Q: The target is a DUF4174 domain-containing protein from Rhodobacterales: MATYLISFRVANDRTYADRYASLVDTIKSEAENSTTWDETTSLIIIKSSKSTQTLATAIYLGSSVASSDTILVVNASNGTYATRGEVKYPSTLANLFDGNTLARSLFG

The starting minibinder is: LLRLIVQNVKNNFSRKTLKAFYEDLKKAETVDDVKAIALKFMDQATKAGDDNAGDAMADLIYYLVNQPDFKSALKEAKRLVKEALQ

Structure prediction before any mutation:
Amino acid sequence: MATYLISFRVANDRTYADRYASLVDTIKSEAENSTTWDETTSLIIIKSSKSTQTLATAIYLGSSVASSDTILVVNASNGTYATRGEVKYPSTLANLFDGNTLARSLFG
Amino acid sequence: LLRLIVQNVKNNFSRKTLKAFYEDLKKAETVDDVKAIALKFMDQATKAGDDNAGDAMADLIYYLVNQPDFKSALKEAKRLVKEALQ
Repeated sequence: MATYLISFRVANDRTYADRYASLVDTIKSEAENSTTWDETTSLIIIKSSKSTQTLATAIYLGSSVASSDTILVVNASNGTYATRGEVKYPSTLANLFDGNTLARSLFG
Repeated sequence: LLRLIVQNVKNNFSRKTLKAFYEDLKKAETVDDVKAIALKFMDQATKAGDDNAGDAMADLIYYLVNQPDFKSALKEAKRLVKEALQ
């Protein structure tokens, strides 16, 4: 069980509103006890028993997000992260997390 | 890359779980079919506290759904998983 910060950017195109709603609903469905904190724009905090990599993939697959969208999942309990979709500066992100996390997938 | 990902699934799944995964996978035809199967096995791994199994499945499905030719990638995945059971 860990606390996750989930930050996202949905590309502003014709299906933006539908994909945004789908993503939020999927994150809420992953939340332990249906408990979320979402008082800021495009950031939702939840608890989950999934690993950082598994949670990132579950959110990506379970929603209608596109590969042009961005999902960042940060495990606040152990300091690991995962991304899905488009990341413009993956090396900068990795360096800010001290290079490598122990739970990184093959896909960052 | 797909062969490496499937080998990691084999290494982290029991033979029983791998067989159950293959029985679902061989019937799959669409991206939505494969997503549903993968999410099921990821949830099972989470319930068992088996992060390595969950992550292995997560890697496989994320790879497959992002392939330019999904049908060819799925066909190859089916072949490799069947081979891993032998």

A: All structures and binding outcomes here are computed predictions, with no measurements behind them.

Q: The first trial changes binder tyrosine 62 to arginine. This helix 4 residue rests against target Tyr60, Arg84 and Phe107 and hydrogen-bonds to the backbone of Gly85. Which way, if any, would binding move?

A: Downward, in the prediction. Arg62 contacts target Thr57, Arg84, Ser105 and Phe107, but the Gly85 bond disappears, as does binder Asn66's bond to target Tyr60. Repulsion from Arg84 probably adds to the cost.

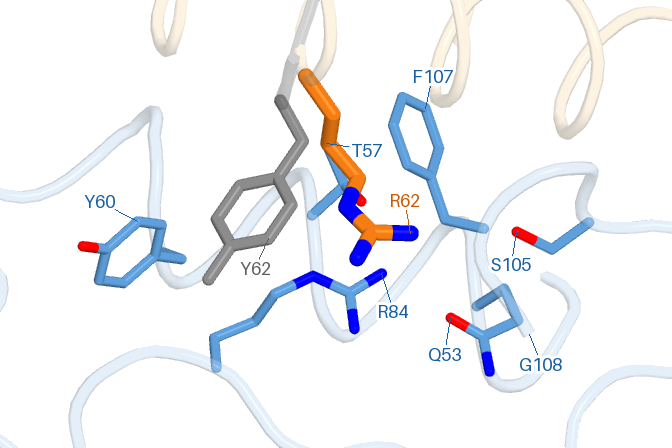
Binder tyrosine 62 (gray) to arginine (orange), with target residues including Tyr60, Arg84 and Phe107 in blue. Throughout, dashed lines are the polar contacts of just the one model drawn; some don't hold up in repeat predictions, and the text doesn't count them.

Q: Does changing binder alanine 58 to phenylalanine, where helix 4 meets target Thr57, reduce affinity?

A: Yes, predicted affinity falls sharply, and no reliable bound arrangement emerges. There is probably too little room for a ring against the target helix.

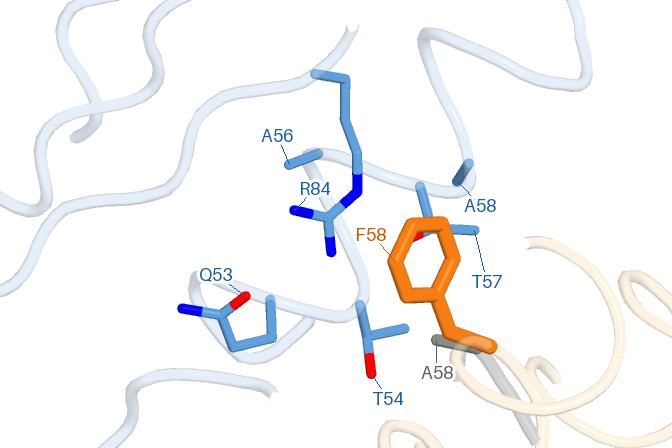
Binder alanine 58 to phenylalanine, laid onto the earlier pose, with target Thr54 and Thr57.

Q: Binder Asp43, in helix 3, forms a salt bridge with target Lys50. Would aspartate 43 to tyrosine make binding worse or better?

A: Worse, as modelled. Tyr43 finds no lasting partner. Binder Asp55 gains contact with target Gln53, but that apparently cannot replace the charge pair.

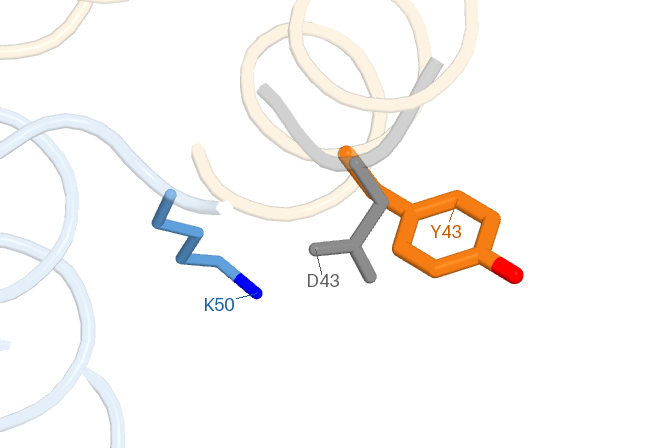
Binder aspartate 43 to tyrosine, with target Lys50.

Q: Binder Leu39, in helix 3, lies against target Ala58 and Leu61. Does leucine 39 to tyrosine give better affinity than the best design so far?

A: No, predicted affinity is about equal, so leucine stays. Tyr39 keeps both contacts and hydrogen-bonds to the target backbone at Ala58 and Gly62, while binder Met42 loses touch with that alanine. The new bonds may only repay the cost of displacing water.

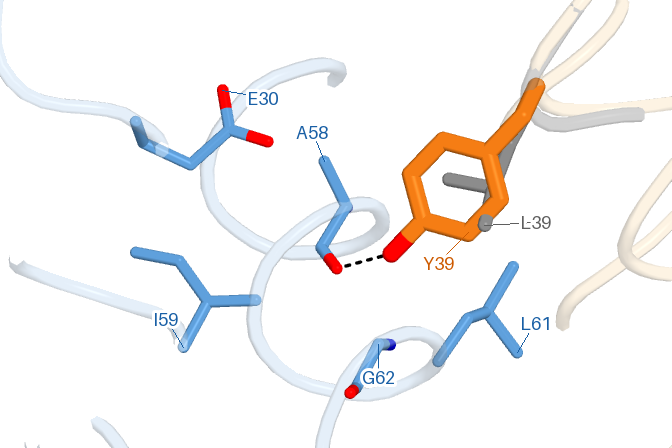
Binder leucine 39 to tyrosine, with target Ala58, Leu61 and Gly62.

Q: Good or bad for binding: binder threonine 46 to tryptophan, where helix 3 touches target loop residues Ser49 and Lys50?

A: Very bad, by prediction. The binder cannot be placed with confidence, which suggests that the bulky ring does not fit beside this loop.

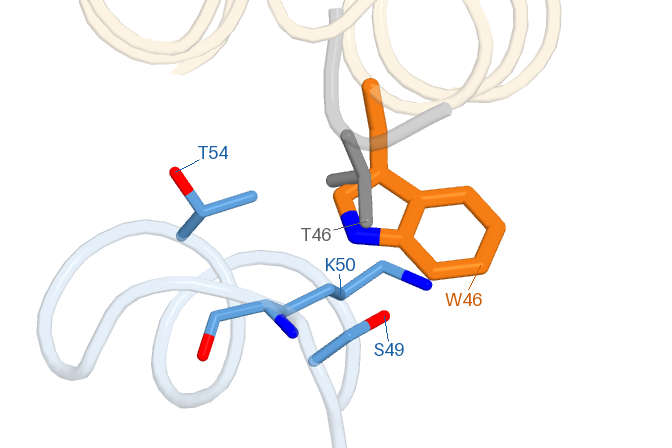
Binder threonine 46 to tryptophan, with target Ser49, Lys50 and Thr54.

Q: Binder Asp55, in helix 4, hydrogen-bonds to target Ser51 and Thr54. Does aspartate 55 to glutamine make a better binder than the best design so far?

A: No, it is predicted to be far poorer, with no convincing docked position. Glutamine is longer and neutral, and probably cannot reproduce the short carboxylate's hydrogen bonds.

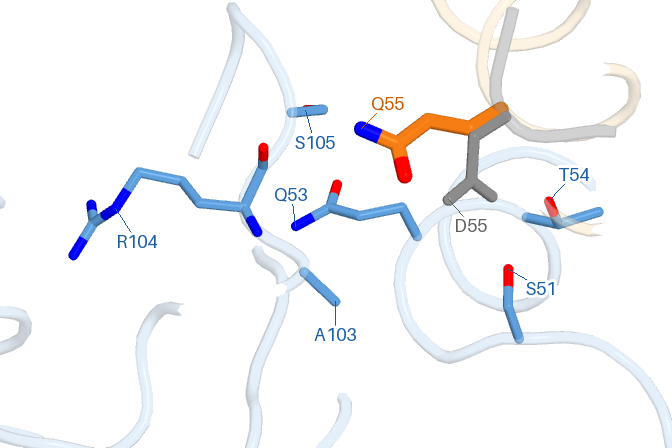
Binder aspartate 55 to glutamine, with target Ser51, Gln53 and Thr54.

Q: Binder Ile61, in helix 4, touches the target's Leu61. In what direction, if any, would isoleucine 61 to leucine move binding?

A: Downward, as computed. The new side chain touches the same target residue, so the contacts do not explain the drop. Isoleucine's branching may simply fit better.

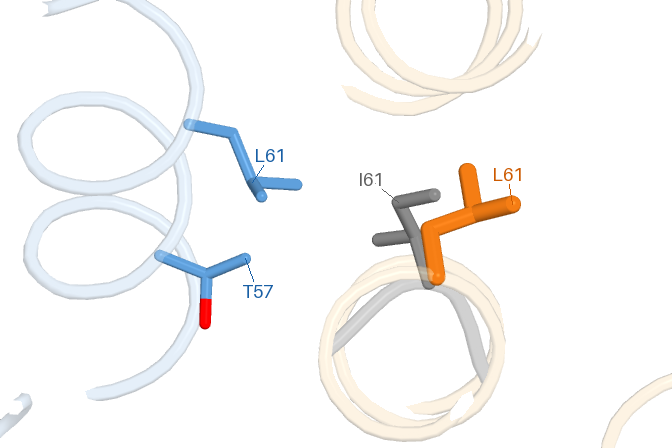
Binder isoleucine 61 to leucine, with target Thr57 and Leu61.

Q: At that same contact with target Leu61, does binder isoleucine 61 to glutamate reduce affinity?

A: Yes, expected affinity drops steeply, and the binder's placement becomes uncertain. Burying a charge against a hydrophobic side chain is likely to be costly.

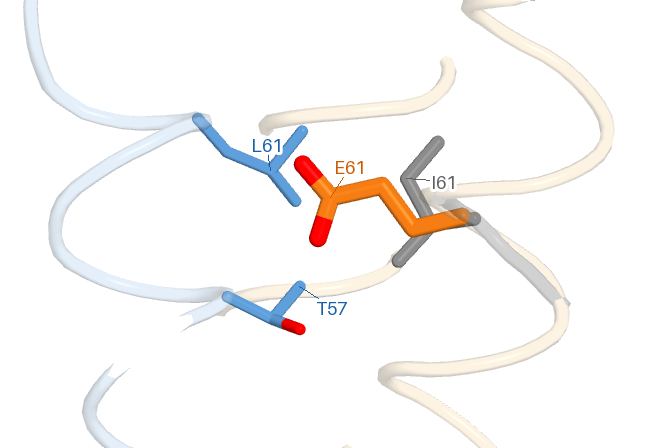
Binder isoleucine 61 to glutamate, laid onto the earlier pose, with target Thr57 and Leu61.

Q: Would binder leucine 39 to alanine, at the contact with target Ala58 and Leu61, make binding worse or better?

A: Neither, in the prediction. Ala39 makes no consistent contact, while binder Lys35 gains a hydrogen bond to the backbone of target Leu61, as it does with Tyr39. Position 39 seems tolerant of both large and small residues. The starting design remains the best so far.

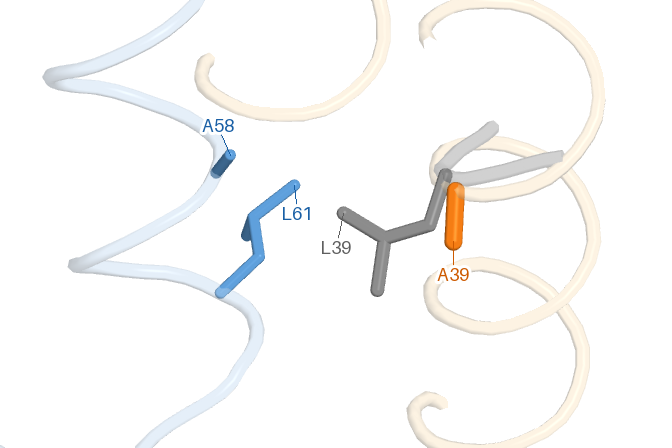
Binder leucine 39 to alanine, with target Ala58 and Leu61.

Q: Binder Leu1, in the N-terminal loop, has no stable target contact. Does leucine 1 to methionine give better affinity?

A: Yes, predicted affinity is better, and the substitution is carried forward. Met1 has no stable contact in this variant either, so the contacts leave the gain unexplained.

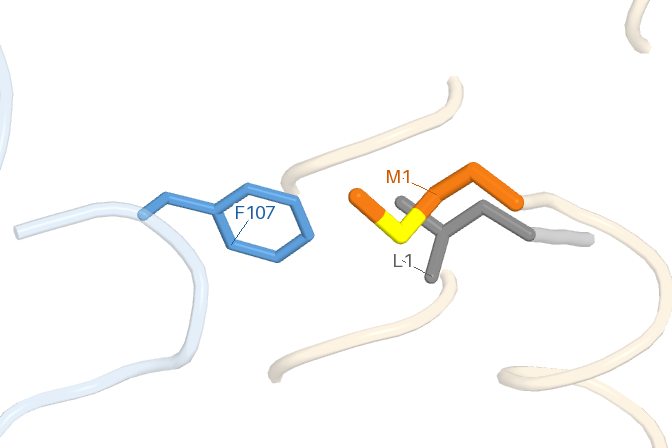
Binder leucine 1 to methionine, with target Phe107.

Q: Good or bad for binding: binder asparagine 66 to phenylalanine, where helix 4 hydrogen-bonds to target Tyr60?

A: Very bad, as modelled. Phe66 only grazes target Tyr60 and Ser67. It cannot form the amide's hydrogen bond and seems to offer little packing in exchange.

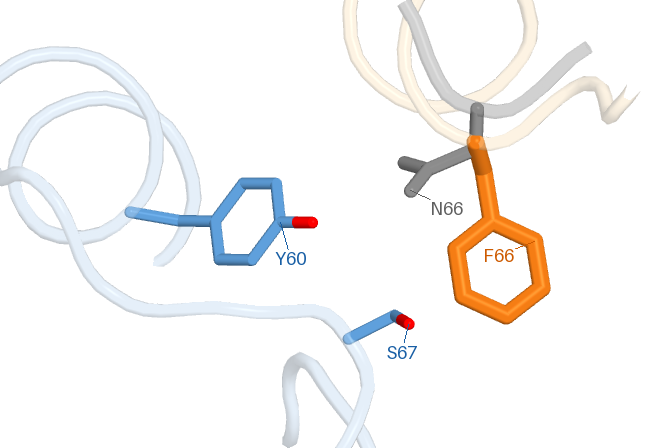
Binder asparagine 66 to phenylalanine, with target Tyr60 and Ser67.

Q: Binder Tyr62 sits among target Tyr60, Arg84 and Phe107 and bonds to the Gly85 backbone. Is the tyrosine 62 to phenylalanine version a better binder than the best design so far?

A: No, it is predicted to be much poorer. The ring keeps its packing partners, but the Gly85 bond goes with the hydroxyl. Binder Val65 also loses target Leu61, and binder Asn66 its bond to target Tyr60. Both replacements at position 62 lose the Gly85 bond, suggesting that it anchors this part of helix 4.

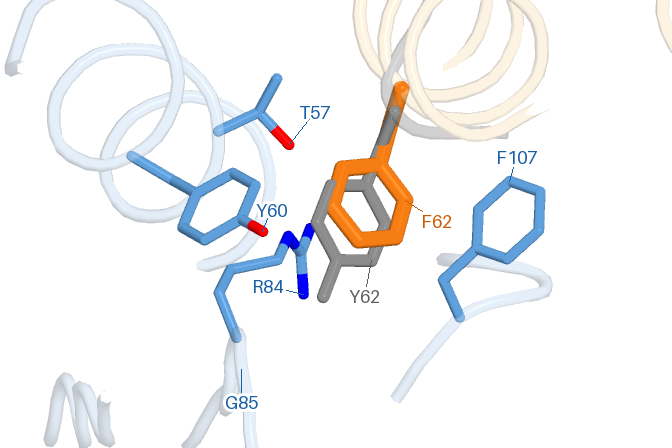
Binder tyrosine 62 to phenylalanine, with target Tyr60, Arg84, Gly85 and Phe107.

Q: Binder Asp55 now touches target Gln53 besides bonding to Ser51 and Thr54. Which way, if any, would aspartate 55 to valine move binding?

A: Far downward, by prediction. Val55 keeps a bond from its backbone to target Thr54 and meets Arg104 and Ser105, but the side-chain hydrogen bonds vanish. Binder Asp43 loses its salt bridge, and binder Gly54 its bond to target Thr54. Aspartate probably holds this whole polar patch in register.

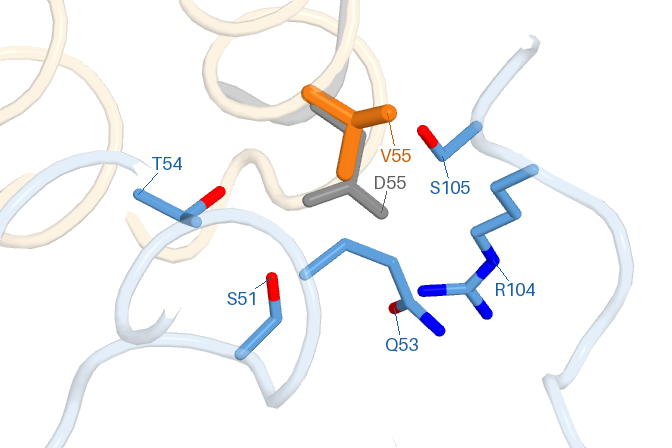
Binder aspartate 55 to valine, with target Ser51, Thr54, Arg104 and Ser105.

Q: Binder Leu25, in helix 2, makes no persistent target contact. Does leucine 25 to phenylalanine reduce affinity?

A: No, predicted affinity increases, and Phe25 is kept alongside Met1. It makes no persistent contact either. It might improve the binder's own packing, but the interface offers no explanation.

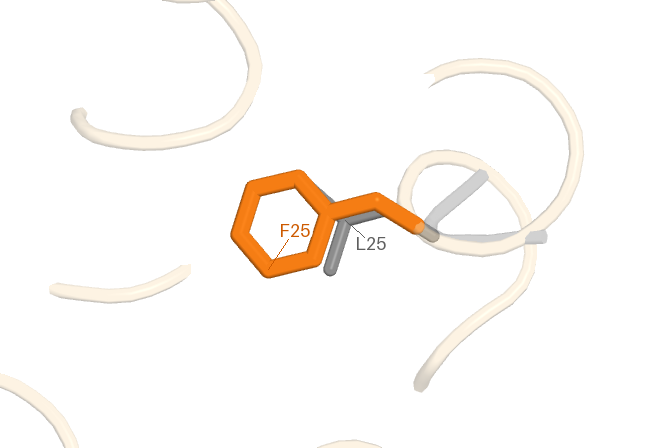
Binder leucine 25 to phenylalanine, with no target residue near enough to draw.

Q: Binder Lys35, in helix 3, leans on target Leu61. Would lysine 35 to leucine make binding worse or better?

A: Much worse, as computed, with no dependable bound arrangement. Lysine may suit this spot because its long chain can cover target Leu61 while its charged tip stays in water.

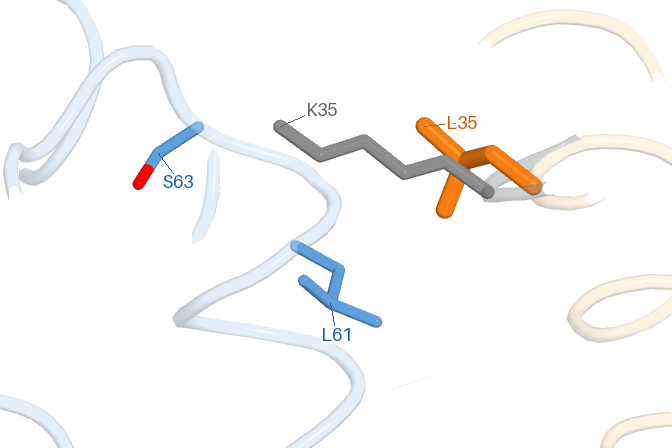
Binder lysine 35 to leucine, with target Leu61 and Ser63.

Q: Binder Ala20, in helix 2, has no regular target partner. Does alanine 20 to lysine give better affinity than the best design so far?

A: No, modelled affinity is about equal, so alanine stays. Lys20 also finds no partner, and is probably too distant to matter.

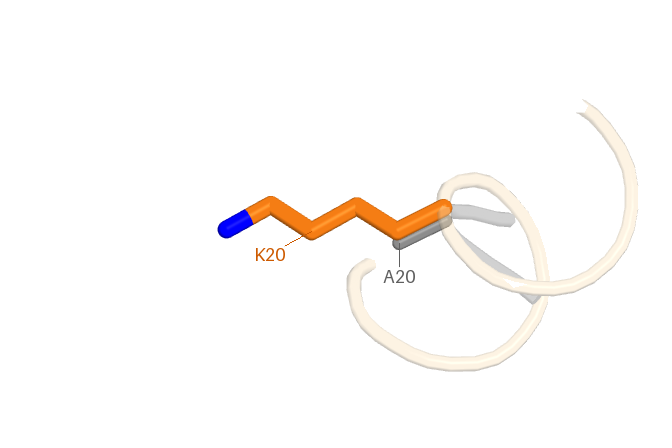
Binder alanine 20 to lysine, with no target residue near enough to draw.

Q: Good or bad for binding: binder isoleucine 5 to leucine, where helix 1 currently touches target Phe107?

A: Good, in the prediction, and it is kept. Leu5 reaches both Leu106 and Phe107 of the target, so its shape may fit this hydrophobic loop better. Binder Asp43 also comes near the like-charged target Glu30, without cancelling the gain.

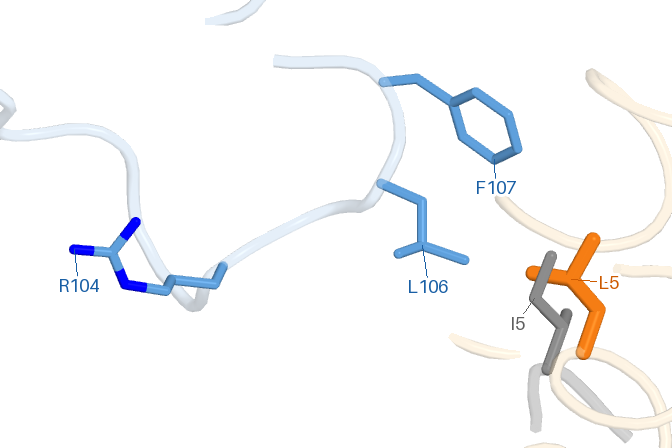
Binder isoleucine 5 to leucine, with target Arg104, Leu106 and Phe107.

Q: Which design is best overall?

A: The one combining leucine 1 to methionine, leucine 25 to phenylalanine and isoleucine 5 to leucine: MLRLLVQNVKNNFSRKTLKAFYEDFKKAETVDDVKAIALKFMDQATKAGDDNAGDAMADLIYYLVNQPDFKSALKEAKRLVKEALQ

It is predicted to bind far better than the starting design, with a confidently modelled interface in which binder Met1 now touches target Leu106.

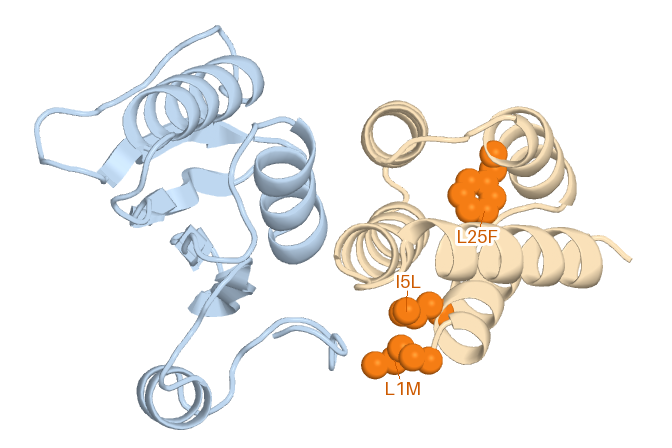
The final complex, with the target pale blue, the binder pale orange and the substituted side chains as orange spheres.

Q: What does this target want from a binder?

A: The predictions favor precise hydrogen bonding from binder helix 4: aspartate at 55 for target Ser51 and Thr54, tyrosine at 62 for the target's Gly85 backbone, and asparagine at 66 for target Tyr60. Between them, they favor a small alanine at 58 against target Thr57 and isoleucine at 61 against target Leu61.

On binder helix 3, they favor lysine at 35, aspartate at 43 to pair with target Lys50, and a compact threonine at 46, while position 39 is permissive. Leucine at binder position 5 suits target Leu106 and Phe107, and binder Met1 and Phe25 help for less clear reasons.

They disfavor bulky rings at binder positions 46 and 58, a negative charge against target Leu61, a positive one beside target Arg84, and giving up the polar anchors for hydrophobic side chains.